Student: The target is the ribonuclease P protein component from Alphaproteobacteria: MTRLTRRSEYLAANGGKRAPMPGFVLLVRAREDADPTMRIGITVSKKVGNAVARNRVKRRFRALAREVLPAAGIAGADHVLIGRTSAIERPYESLKTELVKALRKVTR

The starting antibody Fv, numbered sequentially along its heavy (H:) and light (L:) chains, is: VH: QVQLVETGGGLVQPGGSLRLSCEASEISIGYLLMTWVRQAPGKGLEWVSLIDRDGNIYLSDSLKGRFTVSRDNSKNTMNLEMNSLRAGDTAVYYCARGDPGLLLGMDVWGQGTTVTVSS VL: AIQLTQSPSSLSASVGDRVTITCQATHDSPYGLNWYQQKPGKAPKLLIYDASTLQTGVPSRFSGSGFGTTFTFTISSLQPEDIATYFCHQFPNNREIFGPGTKVEIK

Co-folded model of the target and the binder:
């Protein structure tokens, strides 16, 4: 699993499947490039809070993705987590359960 | 539809070795979360090992040091190397995949391959 | 240690009877709990995932319920083809855990 590094990759994910959750919105875009590698991108807007709050949310989402995506992620897809304000205080175990459910929703 | 076929089972003496293979069809094995599960005669299901989508390998604690698992993308197989075999390793060995859409429920299983450890 | 238990270990019932099997888990799992049917000489077959969702093609006489650590599996009207062993299953953080199984027989 690797990270998205280009803005165009983040924007392309908006054309994929979407699963809103209390702490985040999950976007998943199948690349159809015959590469099973999963990629992860994390976006946290200024509406979520100050730089300290946003960086905390980003660190929590990186840990969450590393724990969940190797087992339940979508092979050959780009995954984007869009942080919401509630993610600042939301228990980690709640975020984990929600990511698992979001991944199910995007597999149809 | 994804299909899984196990091969490599047979008779082996205690202390011997076997290599099992699980070949996937219709999709590259790198797309799958793959699991080995065994069942001794008249017994329940016992987890042996898995390989996740990143290629991380997990093995049952009781089998560490004797069994290893690998993935060969060129042959589209998951392999189980079994060493220092004991009578208690006699079982049918299944491979299966976990499906994220089924919360990692195992919806595809192979037919199984039988390993018999006997003098 | 994460563990599943099942009760009863075996049961014998008549065609048309309601059958209930219980699974107890030591821990909740974000991946829920699954049920498999295994007929003699065959690989297990997924019947139910996430406690209560029937897999495609599974007859409606099968059902599941529960949350957290206590789960039930029910056959509303036992049929001869339902002779099998039934297993509960969890995926707790990169391992598969199975219950010991419940054998179901026809009287």
């Amino acid at each position: 699993m690797t990270r998205l590094t280009r803005r165009s990759e983040y924007l392309a994910a908006n054309g994929g499947k979407r699963a809103p959750m209390p702490g985040f919105v999950l976007l998943v875009r199948a690349r159809e490039d015959a590469d099973p590698t999963m990629r992860i991108g994390i976006t946290v807007s200024k509406k979520v809070g100050n730089a300290v709050a946003r960086n905390r949310v980003k660190r929590r989402f990186r840990a969450l993705a590393r724990e969940v995506l190797p087992a339940a992620g979508i092979a050959g897809a780009d995954h984007v987590l869009i942080g919401r304000t509630s993610a600042i205080e939301r228990p980690y175990e709640s975020l984990k359960t929600e990511l698992v459910k979001a991944l199910r929703k995007v597999t149809r | 539809q994804v299909q899984l076929v196990e091969t490599g089972g047979g008779l082996v003496q205690p202390g011997g070795s076997l290599r099992l293979s699980c070949e996937a069809s219709e999709i590259s094995i790198g797309y799958l979360l793959m699991t080995w599960v065994r069942q001794a005669p008249g017994k329940g299901l016992e987890w042996v090992s898995l390989i996740d989508r990143d290629g991380n390998i997990y093995l049952s604690d009781s089998l560490k040091g004797r069994f290893t698992v690998s993935r060969d993308n060129s042959k589209n197989t998951m392999n189980l190397e079994m060493n220092s075999l004991r009578a208690g390793d006699t079982a049918v060995y299944y491979c299966a995949r976990g499906d994220p859409g089924l919360l990692l429920g195992m919806d595809v299983w192979g037919q199984g391959t039988t390993v018999t450890v006997s003098s | 240690a994460i563990q599943l238990t099942q009760s009863p270990s075996s049961l014998s019932a008549s065609v048309g009877d309601r059958v209930t099997i219980t699974c107890q888990a030591t821990h909740d799992s974000p991946y829920g709990l699954n049920w498999y049917q295994q007929k003699p000489g065959k690989a297990p077959k997924l019947l139910i995932y996430d406690a209560s969702t029937l897999q495609t093609g599974v007859p409606s006489r099968f059902s599941g319920s529960g949350f957290g650590t206590t789960f039930t599996f029910t056959i509303s009207s036992l049929q001869p083809e339902d002779i099998a062993t039934y297993f509960c299953h969890q995926f707790p953080n990169n391992r598969e855990i199975f219950g010991p199984g419940t054998k179901v027989e026809i009287k």

Tutor: Every structure and outcome here is a computed prediction, with no laboratory measurement behind it.

Student: Is the H:Asp99Trp+H:Pro100Thr variant predicted to bind more weakly than the starting design, or more strongly?

Tutor: More strongly, the prediction says. Both positions lie in CDR-H3. H:Pro100 simply rests against target Ala72, whereas threonine hydrogen-bonds to that residue's backbone and also reaches target Ile74, Leu103 and Thr107. Position H:99 has no steady contact before or after, and the salt bridge from L:Asp50 to target Arg104 is lost. Threonine offers hydrogen-bond donors that proline lacks, a plausible source of the gain, though the mutations are not tested separately. This variant becomes the template.

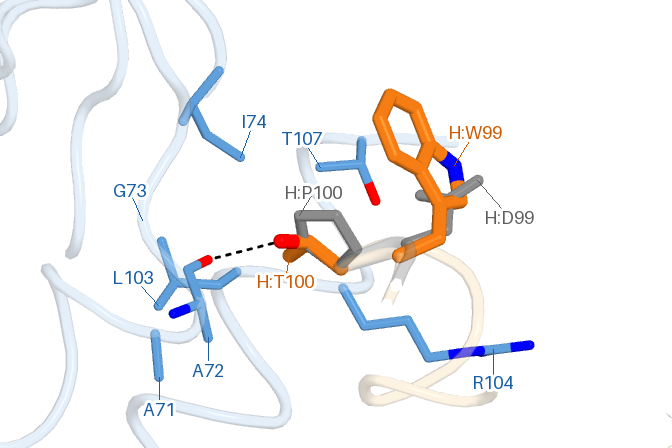
H:Asp99Trp+H:Pro100Thr near target Ala72, Ile74, Leu103 and Thr107, with old side chains in gray, new ones in orange and target residues in blue. The close-ups each come from a single predicted structure, whose polar contacts are dashed; the description keeps to bonds found in a majority of the models.

Student: How does H:Asp54Thr+H:Gly101Gln affect the bound state?

Tutor: It is predicted to be greatly destabilised. H:Asp54, in CDR-H2, hydrogen-bonds to the backbone of target Met1 and touches Met1 and Pro70; threonine keeps only Pro70. In CDR-H3, glutamine merely grazes target Thr107, adding nothing firm over glycine. H:Thr100 also loses its hold on target Ala72. Either mutation could be responsible, and the template stays.

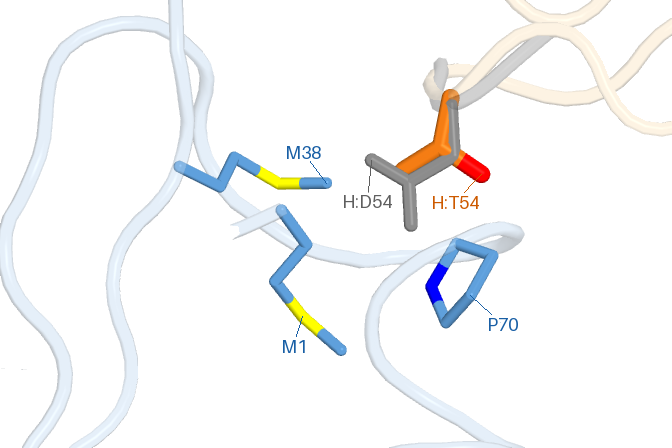
H:Asp54Thr beside target Met1, Met38 and Pro70.

Student: Would L:Pro92Tyr make the binder better?

Tutor: Probably, yes: predicted binding improves. Neither residue at this CDR-L3 position makes a steady contact with the target, so the contacts don't explain it. Replacing a rigid proline might let the loop settle differently, but that is conjecture. The mutation joins the earlier pair in the template.

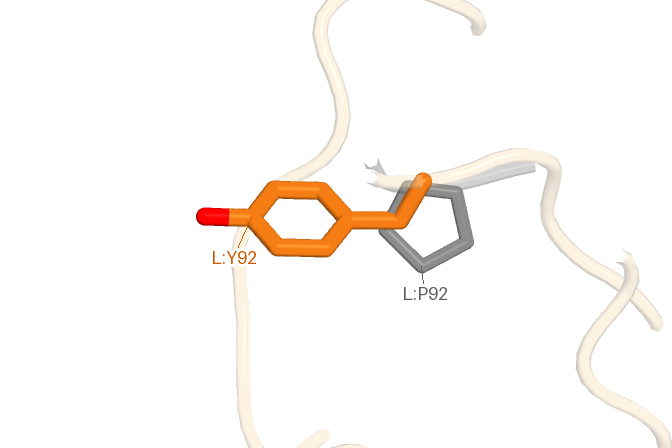
L:Pro92Tyr, with no target residue close enough to be drawn.

Student: Characterise the effect of H:Leu104Phe on predicted binding.

Tutor: Very unfavourable, as modelled. H:Leu104 in CDR-H3 sits against target Ala71 and Ala72, and so does phenylalanine. Around it, however, H:Thr100 no longer nestles against Ala72, H:Leu103 leaves target Val100, and L:Tyr49 stops lying against target Arg104. I infer that the larger ring keeps its own contacts at its neighbours' expense. It is not kept.

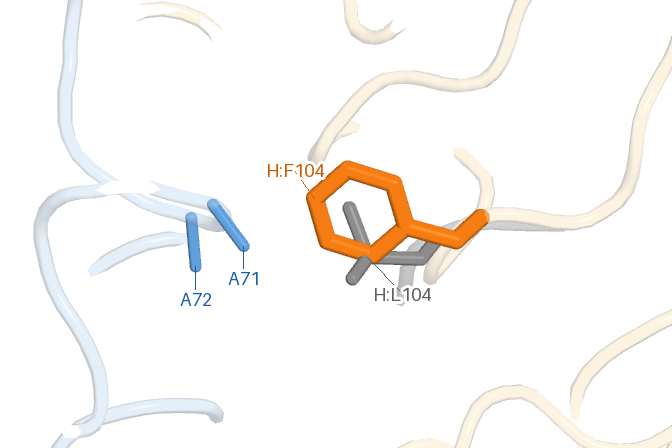
H:Leu104Phe beside target Ala71 and Ala72.

Student: Could you say whether H:Leu104Ile is a favourable change?

Tutor: No, it is predicted to be strongly unfavourable. Isoleucine makes no steady target contact, the pose shifts, H:Thr100 lets go of target Ala72, and H:Trp99 loses the contact it has with target Thr107 in the current template. Isoleucine is the same size as leucine but branches closer to the backbone, so this spot seems to need a particular shape as well as hydrophobicity. Leucine stays.

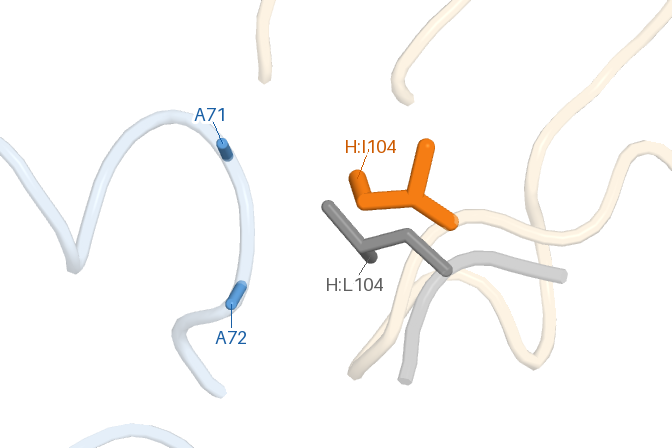
H:Leu104Ile with target Ala71 and Ala72.

Student: Is H:Arg53Tyr+L:Tyr49Leu expected to bind more weakly than the template, or more strongly?

Tutor: Much more weakly, according to the prediction. H:Arg53 in CDR-H2 hydrogen-bonds to the backbone of target Ala71 and Gly73. Tyrosine retains the Met38 contact and the backbone-to-backbone bond with Pro70, but loses the bonds to Ala71 and Gly73, probably because it cannot match arginine's spread of donors. The framework residue L:Tyr49 lies against target Arg104 and hydrogen-bonds to it, while leucine only brushes it. Both mutations remove polar contacts, so I can't divide the blame. Neither is kept.

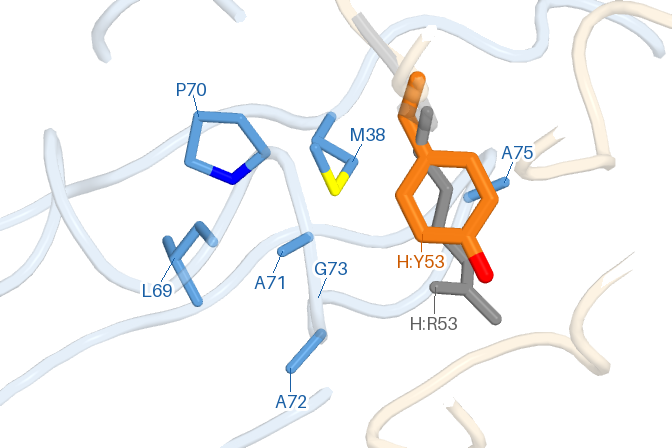
H:Arg53Tyr beside target Met38, Pro70, Ala71 and Gly73.

Student: What does H:Leu103Ser do to the bound state?

Tutor: It destabilises it severely in the model. H:Leu103 in CDR-H3 leans on target Val100 and Arg104, while serine hardly reaches Arg104. The pose moves, and the bond from H:Thr100 to target Ala72 breaks. A small polar side chain presumably cannot cover valine and the long carbon stem of arginine as leucine does. The template is unchanged.

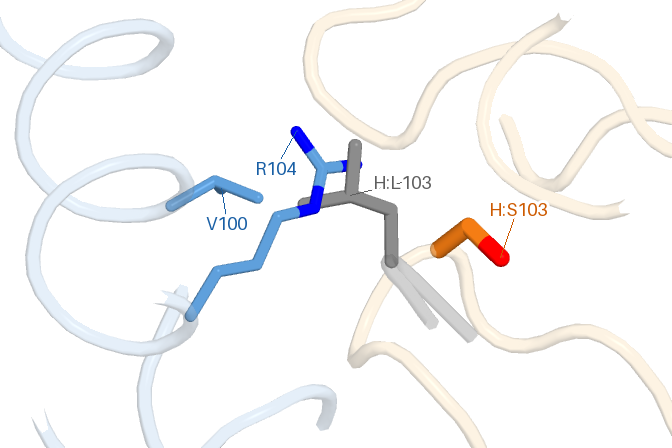
H:Leu103Ser with target Val100 and Arg104.

Student: Would H:Leu104Phe+L:Tyr31Trp improve the binder?

Tutor: Probably not; the prediction looks far worse. L:Tyr31 in CDR-L1 touches target Ala72 and Val100. Tryptophan keeps these and adds Ala71 and a backbone hydrogen bond with Arg104. But H:Phe104 abandons the alanines for target Thr107 and Arg108, and H:Thr100 loses target Ala72 and Leu103. Phenylalanine already fares badly alone, so we learn only that tryptophan doesn't rescue it. Both are dropped.

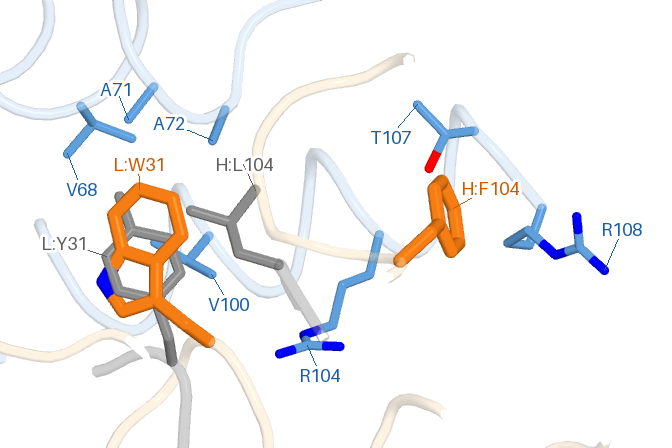
H:Leu104Phe+L:Tyr31Trp among target Ala71, Ala72, Val100, Arg104, Thr107 and Arg108.

Student: Characterise the effect of H:Leu104Thr+L:Tyr49Arg.

Tutor: Predicted binding suffers heavily. Threonine leaves target Ala71 and Ala72 and only skims Arg104. Arginine gives up tyrosine's grip on target Arg104 for a glancing contact with Arg108. The pose shifts, and H:Thr100 again comes away from target Ala72. Threonine branches early, like isoleucine, and may share its poor fit, but this pair cannot establish that. The template stands.

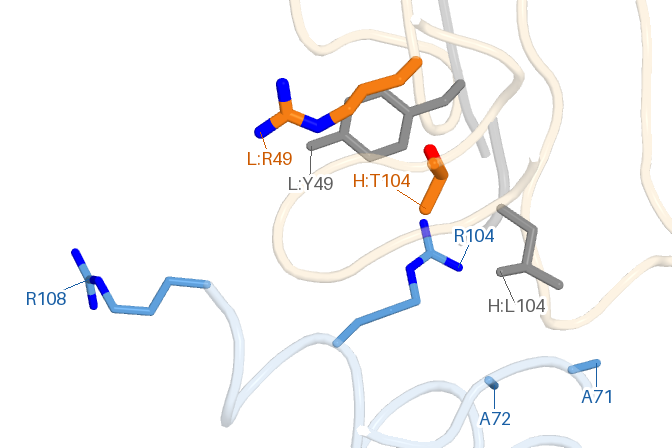
H:Leu104Thr+L:Tyr49Arg with target Ala71, Ala72, Arg104 and Arg108.

Student: Is H:Gly101Asp a favourable change?

Tutor: No, it is computed to be highly unfavourable. In the template, H:Gly101 makes a backbone hydrogen bond with target Arg104. Aspartate bonds to target Thr107 instead, while H:Trp99 loses Thr107 and H:Tyr31 loses target Ala75. One might expect an acid to suit the nearby arginines, yet no salt bridge appears. The loop may need glycine's compactness or flexibility, which would also fit the earlier glutamine variant. Glycine remains.

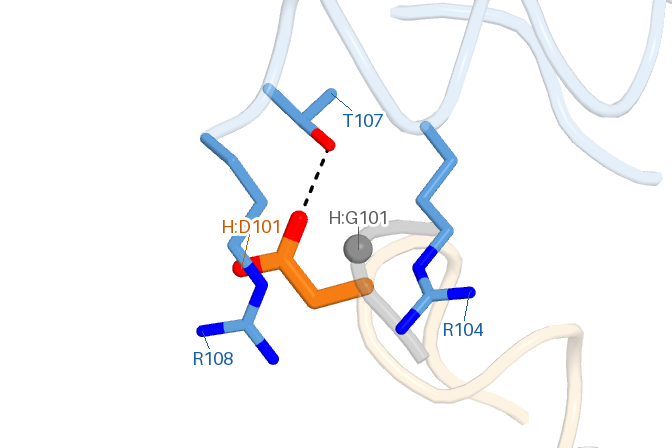
H:Gly101Asp near target Arg104, Thr107 and Arg108.

Student: With L:Tyr49Arg on its own, is the antibody predicted to bind more weakly or more strongly?

Tutor: Far more weakly, by prediction. The ring contact and hydrogen bond with target Arg104 vanish, and arginine finds no steady partner. The pose shifts, pulling H:Trp99 off target Thr107 and H:Thr100 off target Ala72. Charge repulsion may contribute, but neutral leucine also loses the grip, so the missing ring and hydroxyl are the likelier common cause. This mutation is damaging even without H:Leu104Thr, and is discarded.

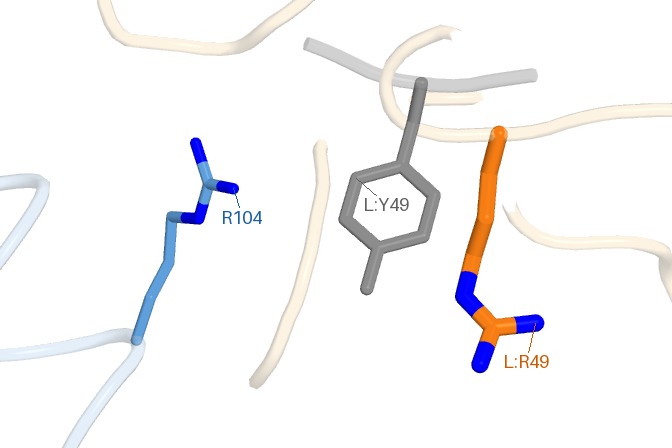
L:Tyr49Arg with target Arg104.

Student: How would you describe the impact of L:Tyr31Gly on the bound state?

Tutor: The modelled complex is much less stable. Tyrosine spans target Ala72 and Val100, whereas glycine makes only faint contact with Val100 and Arg104. The binder repositions and gains some contacts elsewhere, but loses the H:Thr100 bond to target Ala72. The ring probably fills space that helps seat the antibody, so it stays.

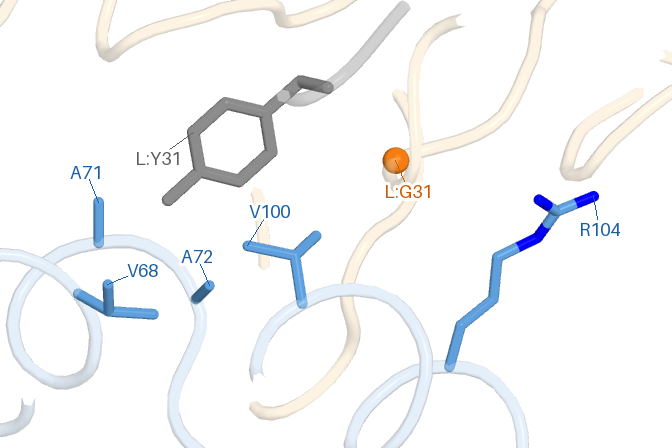
L:Tyr31Gly near target Ala72, Val100 and Arg104.

Student: Would H:Asp54Glu make the binder better?

Tutor: Probably not; predicted binding looks about the same. Glutamate preserves the hydrogen bond to the backbone of target Met1 and the contacts with Met1 and Pro70, and adds Met38. There seems to be room for a longer acid, but the extra contact brings no clear benefit. The template keeps aspartate.

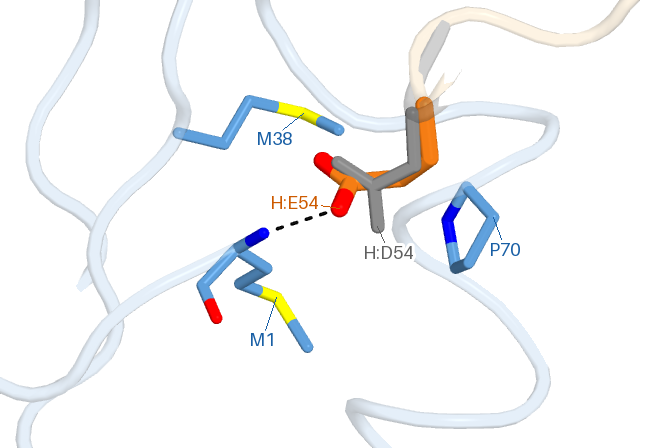
H:Asp54Glu beside target Met1, Met38 and Pro70.

Student: Characterise the effect of H:Asp52Phe on modelled binding.

Tutor: Unfavourable in the prediction, though milder than the other losses. H:Asp52 in CDR-H2 touches target Pro70, and phenylalanine reaches Ala71 too. However, H:Arg53 loses its bond to target Gly73, and H:Asp54 detaches from target Met1. The bulky ring apparently disturbs the loop's polar contacts, and it is not adopted.

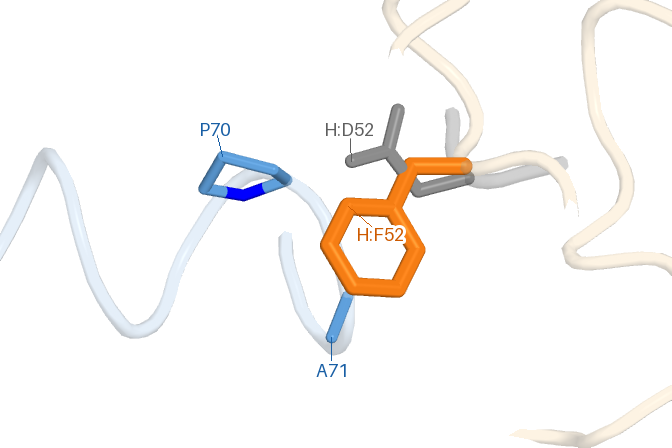
H:Asp52Phe beside target Pro70 and Ala71.

Student: Could you say whether H:Leu103Phe+L:Tyr31Lys is favourable?

Tutor: No, it is predicted to be far worse. In the template both residues touch target Val100, with H:Leu103 also on Arg104 and L:Tyr31 on Ala72. The variant cannot be placed reliably on the target, so I have no new contacts to describe. Added bulk or a positive charge on this largely hydrophobic patch could be at fault. Neither mutation is retained.

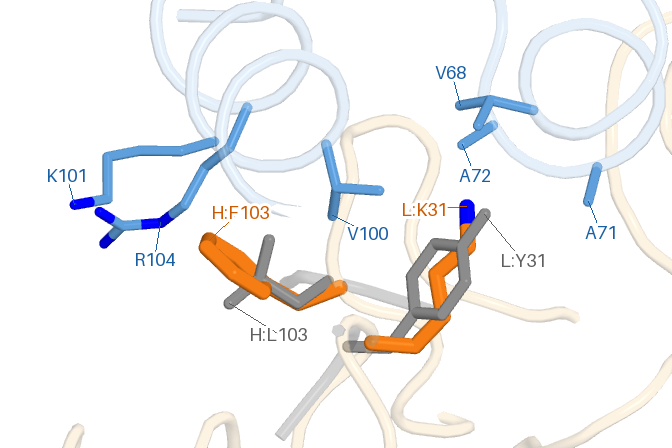
H:Leu103Phe+L:Tyr31Lys laid onto the template's pose, near target Ala72, Val100 and Arg104.

Student: Which design is best overall?

Tutor: The one carrying H:Asp99Trp+H:Pro100Thr+L:Pro92Tyr. It is predicted to bind far better than the starting design, with a confidently modelled interface. Its sequence is: VH: QVQLVETGGGLVQPGGSLRLSCEASEISIGYLLMTWVRQAPGKGLEWVSLIDRDGNIYLSDSLKGRFTVSRDNSKNTMNLEMNSLRAGDTAVYYCARGWTGLLLGMDVWGQGTTVTVSS VL: AIQLTQSPSSLSASVGDRVTITCQATHDSPYGLNWYQQKPGKAPKLLIYDASTLQTGVPSRFSGSGFGTTFTFTISSLQPEDIATYFCHQFYNNREIFGPGTKVEIK

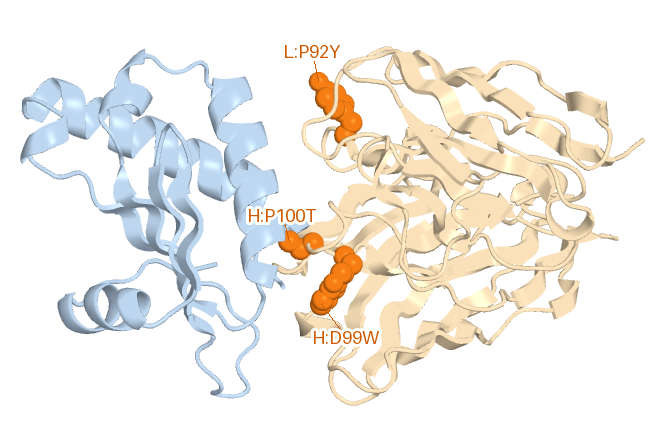
The whole final complex, with the target in pale blue, the binder in pale orange and the side chains that differ from the start as orange spheres.

Student: So what does this target want from a binder?

Tutor: The predictions favour close-fitting hydrophobic side chains over target Ala71, Ala72 and Val100: leucine at H:103 and H:104, and an aromatic ring at L:31. They also favour hydrogen bonds to exposed target backbone, from H:Arg53 to Pro70, Ala71 and Gly73, from either acid at H:54 to Met1, and from H:Thr100 to Ala72. That last bond disappears in many of the poorer variants. Target Arg104 is best met by tyrosine at L:49 and the backbone of glycine at H:101. The predictions also support keeping H:Trp99, which arrives together with H:Thr100, and L:Tyr92, whose benefit is unexplained.

They argue against a ring at H:52 or H:104, early branching at H:104, shrinking H:103 or L:31, an acid at H:101 and arginine at L:49. Here an added contact is seldom worth having if it displaces those of its neighbours.